The binder covers a patch of the DUF427 domain-containing protein from Nonomuraea terrae where methionine- and valine-rich strands meet a glutamate-bearing loop and a helix carrying an arginine. It is a nanobody of 122 residues, numbered sequentially rather than by an antibody scheme.

Target sequence: MKAVAGETVVAEAANEAVVMMEGNVYFPPDSVVAGVLRDSATPYTCPWKGRAQYHDVLVGETVLNDGAWSYPDVNKSAAARVGRDFSGYVAFDGRQVRIEV

Starting nanobody: DVQLVESGGGSVQAGGSLRLSCAASGRTSSIFSVAWFRQAPGKEREFVVAIDLRYGITSYADSVKGRFTISVDNAKDTVYLQMNSLKPEDTAVYYCAAGDIFTRTTDGDDYWGLGTQVTVSS

All structures and changes in binding here are computed, not measured. Each mutant is built on the current lead, initially the starting nanobody, and replaces it only if predicted to do better.

## Mutant 1: Y55W+D110Y

Predicted binding after Y55W+D110Y is far worse than that of the current lead. In CDR2, Y55 lies against the target's M1, V25, I99 and V101, while D110 in CDR3 forms a salt bridge with the target's R81. The mutant cannot be placed reliably. Tryptophan may be too bulky, and tyrosine gives up the charge, but the two effects cannot be separated.

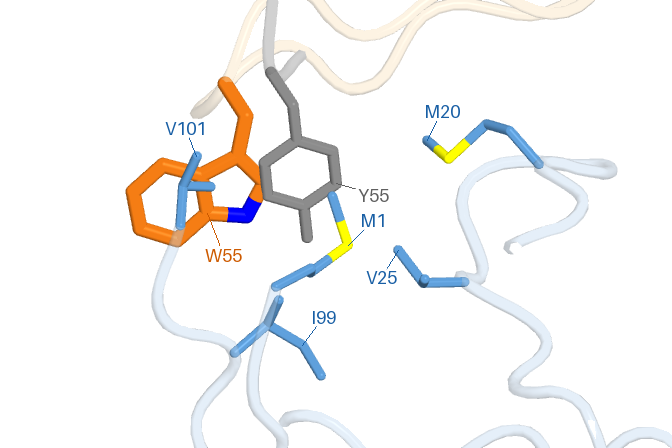
Y55W near the target's M1, V25, I99 and V101, with the old side chain gray, the new one orange and target residues blue. The close-ups each come from a single predicted structure, whose polar contacts are dashed; only those that persist from model to model count as bonds in the text.

## Mutant 2: R54Y+G108N

With R54Y+G108N, the binder is expected to bind much less tightly. R54 in CDR2 hydrogen-bonds to the backbone of the target's G23, and G108 in CDR3 grazes the target's R81. No dependable complex emerges. A ring may not reproduce arginine's hydrogen bond, or the loop may need glycine's flexibility.

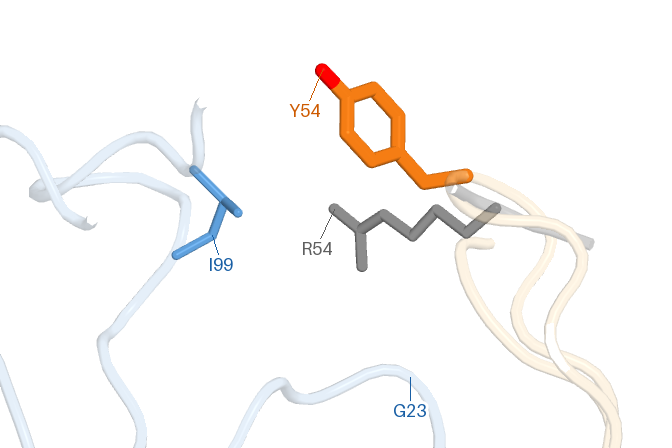
R54Y beside the target's G23 and I99.

## Mutant 3: D100W+F102W

With D100W+F102W in place, the modelled target is engaged far worse than by the current lead. These CDR3 residues pair backbone to backbone with the target, D100 with its E22 and F102 with its M20. The mutant's position is uncertain. Tryptophans could in principle keep those bonds, so I suspect their bulk crowds this stretch.

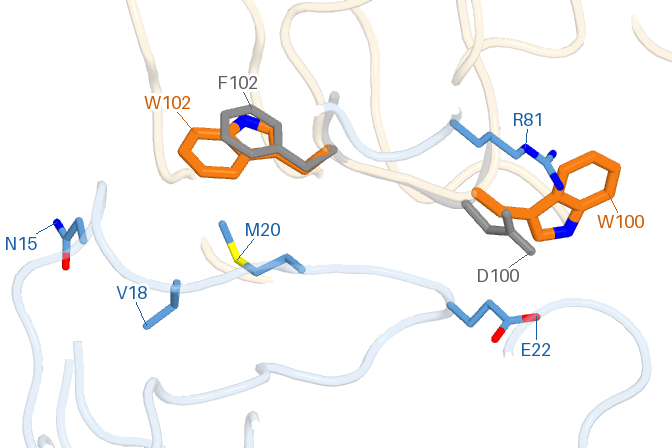
D100W+F102W with the target's M20, E22 and R81.

## Mutant 4: Y55R+F102I

Binding after Y55R+F102I is predicted to fall far below that of the current lead. Y55R brings a charge to the target's nonpolar M1, V25, I99 and V101, and F102I removes the ring resting on its M20. Either could be costly, and there is no trustworthy structure to decide between them.

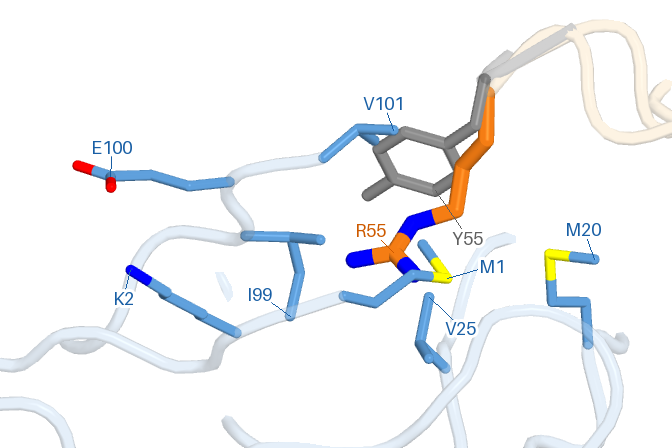
Y55R, laid onto the earlier design's pose, near the target's M1, V25, I99 and V101.

## Mutant 5: D52E

With D52E, the binder is expected to bind much more tightly, and this becomes the current lead. The CDR2 residue touches the target's M20 both before and after, so its contacts do not explain the gain. The extra methylene may fit the methionine better or place the carboxylate more comfortably.

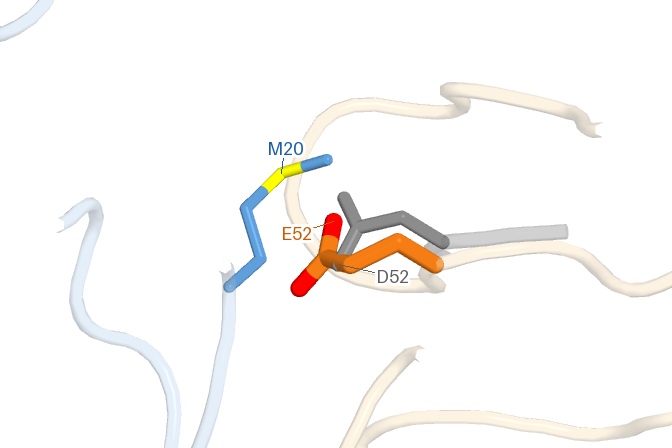
D52E next to the target's M20.

## Mutant 6: Y55S+D100N+I101F

With Y55S+D100N+I101F, predicted engagement is far poorer than with the current lead. In that lead, D100 sits close to the like charge of the target's E22 but forms a salt bridge with its R81, and I101 nestles among the target's M21, W48, R81 and V82. The mutant has no reliable placement. It removes that charge, enlarges the isoleucine and strips the ring from position 55, any of which could matter.

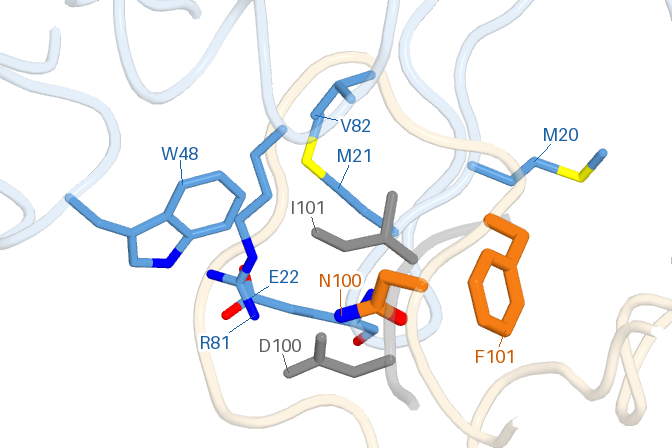
I101F and D100N, laid onto the earlier design's pose, with the target's M21, E22, W48, R81 and V82.

## Mutant 7: T105N+D107L

Computed binding after T105N+D107L is much weaker than that of the current lead. Both CDR3 residues meet the target's R81, T105 by a hydrogen bond to its backbone and D107 by lying against it. The new complex is too uncertain to read. Asparagine may misplace the hydrogen bond, and leucine removes an acid beside an arginine.

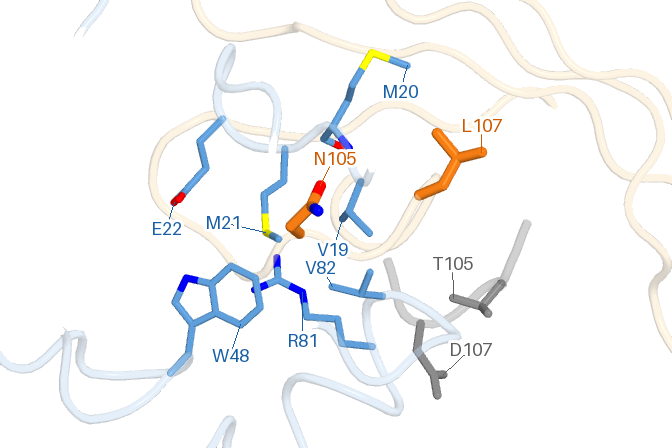
T105N+D107L, laid onto the earlier design's pose, near the target's R81 and V82.

## Mutant 8: E52L+G108D

With E52L+G108D, the binder is expected to hold on far less tightly, and it finds no convincing position. Leucine ought to suit the target's M20, but it discards the binder's E52 carboxylate. G108 now pairs its backbone with that of the target's R81, and adding a side chain could strain that arrangement despite the attractive charge.

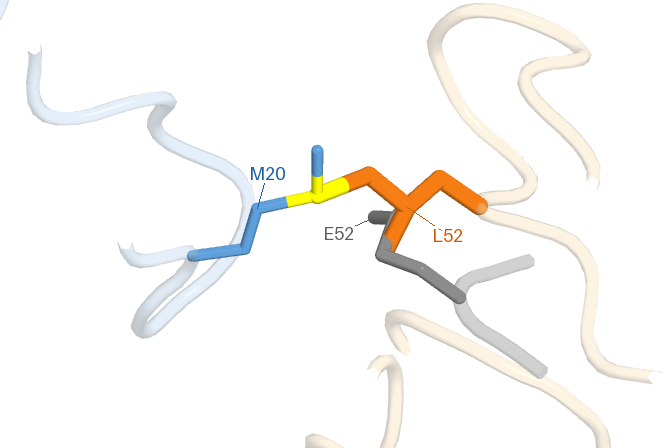
E52L beside the target's M20.

## Mutant 9: F32M+Y55I+I57V

With F32M+Y55I+I57V in place, the target is predicted to be engaged far worse. F32 in CDR1 covers the target's E22 and G23, I57 in CDR2 meets its N15 and M20, and Y55 covers its nonpolar strand patch. The replacements are hydrophobic, yet no credible complex forms in the model, suggesting that size and shape matter at one or more of these positions.

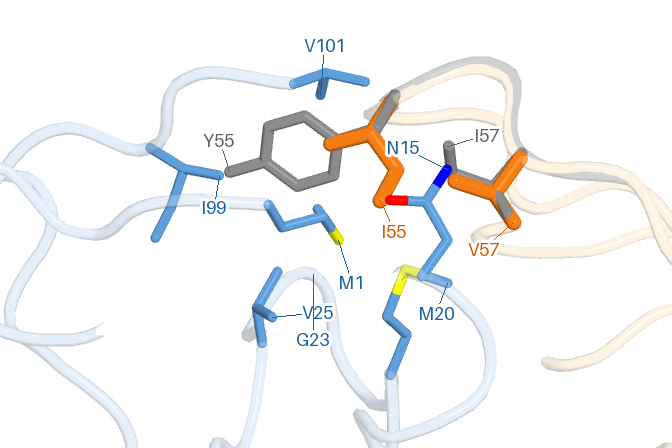
Y55I and I57V, laid onto the earlier design's pose, with the target's M1, N15, M20, V25 and I99.

## Mutant 10: R54F+G108Q

Predicted binding after R54F+G108Q is far below that of the current lead, with no reliable placement. Phenylalanine has no side-chain donor for the backbone of the target's G23, and glutamine adds bulk where the binder's backbone meets the target's R81. As in mutant 2, both positions change together, so neither can be singled out.

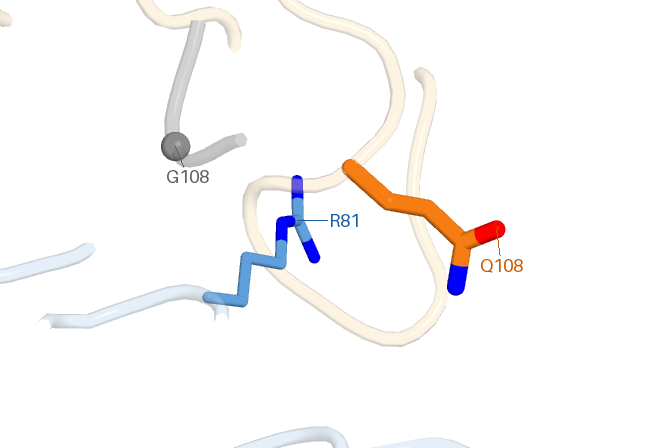
G108Q, laid onto the earlier design's pose, beside the target's R81.

## Mutant 11: D100S+I101L

With D100S+I101L, the binder is expected to bind more tightly, and this becomes the current lead. S100 keeps the backbone bond to the target's E22 without the charge repulsion, but gives up the salt bridge to its R81. L101 still meets the target's M21, R81 and V82, though no longer W48.

The loop's other contacts shift too. The binder's D107 and D109 take over from D110 in pairing with the target's R81, T103 and T105 lose their hydrogen bonds to the target backbone, and I57 reaches the target's V101. Relief of the repulsion may help, but neither substitution is isolated.

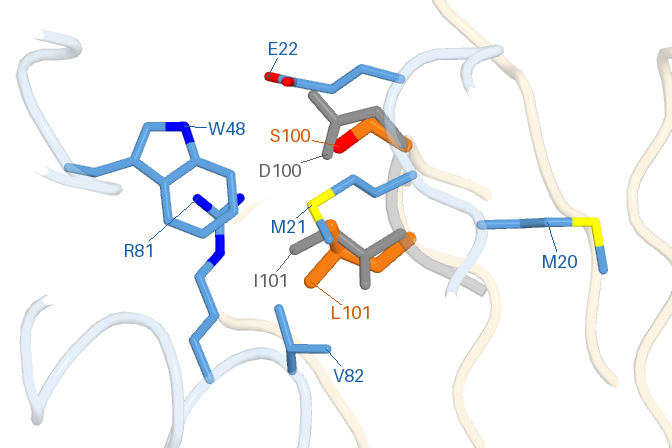
D100S+I101L with the target's M21, E22, W48, R81 and V82.

## Mutant 12: E52I

With E52I in place, modelled engagement is far worse than with the current lead. Isoleucine replaces the glutamate lying against the target's M20, and the binder can no longer be positioned reliably. This single change shows that hydrophobicity is not enough here; glutamate's unbranched reach or its charge probably matters.

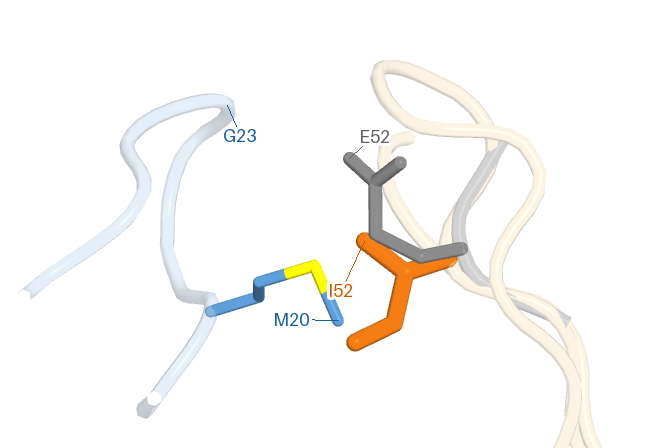
E52I, laid onto the earlier design's pose, near the target's M20 and G23.

## Mutant 13: S100D+T105N

Binding after S100D+T105N is predicted to be far weaker than that of the current lead, and the complex is uncertain. Aspartate returns a negative charge beside the target's E22, though earlier leads tolerated it. T105N, shared with mutant 7, is therefore suspect, but T105 has no persistent target contact in this lead, so any harm may come through loop shape.

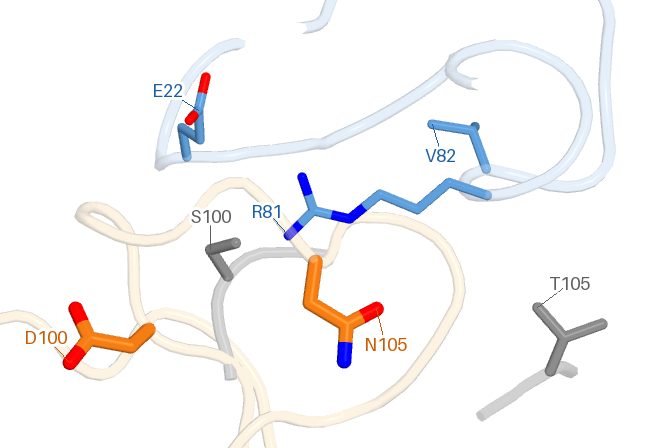
S100D+T105N, laid onto the earlier design's pose, with the target's E22, R81 and V82.

## Mutant 14: S100D+L101I+D109Y

With S100D+L101I+D109Y, the binder is expected to bind more tightly, and this becomes the current lead. I101 regains the target's W48. D100 again sits near the target's E22 and, with D110, bridges to its R81, while D107 and position 109 let go of that arginine. T103 and T105 recover their hydrogen bonds to the backbone of the target's V82 and R81, respectively.

The reversions leave D109Y as the only difference from mutant 5, so it accounts for the predicted advance over that design. Y109 makes no lasting target contact, and may instead favor this loop arrangement by removing a competing acid.

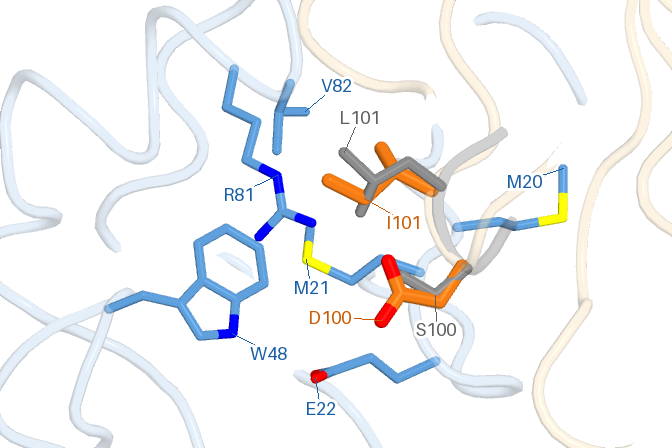
S100D and L101I with the target's M21, E22, W48, R81 and V82.

## Mutant 15: D100R+D107L

With D100R+D107L in place, the target is predicted to be engaged better, and this becomes the current lead. R100 keeps the backbone bond to the target's E22 and turns repulsion into a salt bridge, though it now faces the like charge of the target's R81. Where D107 only brushed that arginine, L107 rests against the target's A80. Either change could supply the gain, and leucine's acceptance here casts further suspicion on T105N in mutant 7.

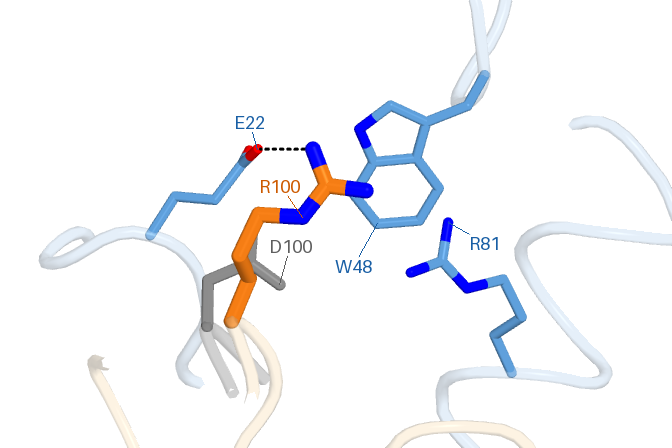
D100R with the target's E22, W48 and R81.

## Mutant 16: E52N+I101S+L107V

Computed binding after E52N+I101S+L107V is far worse than that of the current lead. N52 still touches the target's M20, but S101 only skims the hollow that isoleucine filled and loses the target's W48. V107 hardly reaches the target's A80, and R54 lies less closely against its G23. Lost nonpolar packing is a plausible cause, although position 52 is also sensitive.

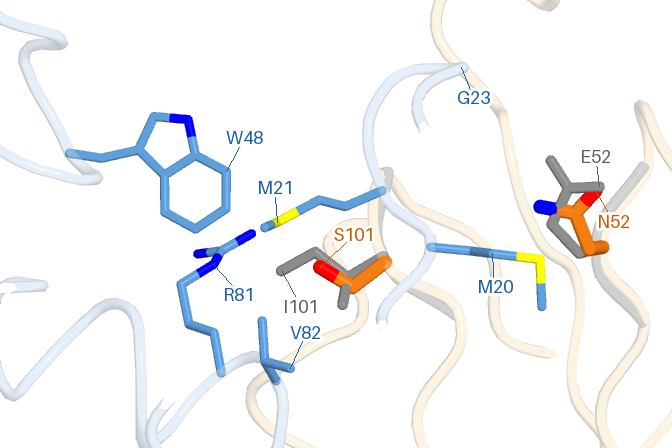
I101S and E52N with the target's M20, M21, W48, R81 and V82.

## What the target wants

The best design is mutant 15, which carries D52E+D100R+D107L+D109Y. Its interface is modelled with confidence, and it is predicted to bind far better than the starting nanobody.

Final nanobody: DVQLVESGGGSVQAGGSLRLSCAASGRTSSIFSVAWFRQAPGKEREFVVAIELRYGITSYADSVKGRFTISVDNAKDTVYLQMNSLKPEDTAVYYCAAGRIFTRTTLGYDYWGLGTQVTVSS

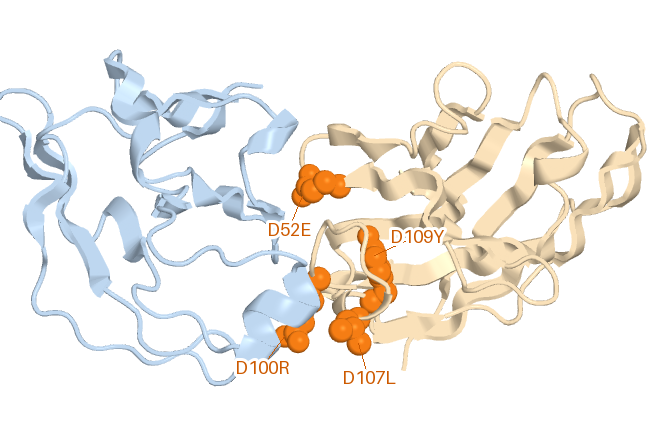
The whole final complex, target pale blue and binder pale orange, with side chains that differ from the start as orange spheres.

The predictions favor a CDR3 that pairs its backbone with the target's M20, E22 and R81 through F102, residue 100 and G108. Position 101 suits isoleucine or leucine against the target's M21 and V82. Position 100 accepts aspartate, serine or arginine, with the best design using arginine to pair with the target's E22. The binder's T103 and T105 hydrogen-bond to the target backbone, D110 answers the target's R81, and L107 covers its A80. Tyrosine is favored over aspartate at 109, apparently indirectly.

In CDR2, the clearest preference is glutamate at 52 beside the target's M20, ahead of aspartate or isoleucine. The favored designs all keep Y55 and I57 on the target's nonpolar surface, R54 bonding to its G23, and CDR1's F32 over its E22 and G23.

The predictions argue against isoleucine at 52 and, less directly, against replacing R54, Y55, F102, T105 or G108, or shrinking residue 101 to serine. Those latter changes were tested only in combination, so each remains a caution rather than a demonstrated rule.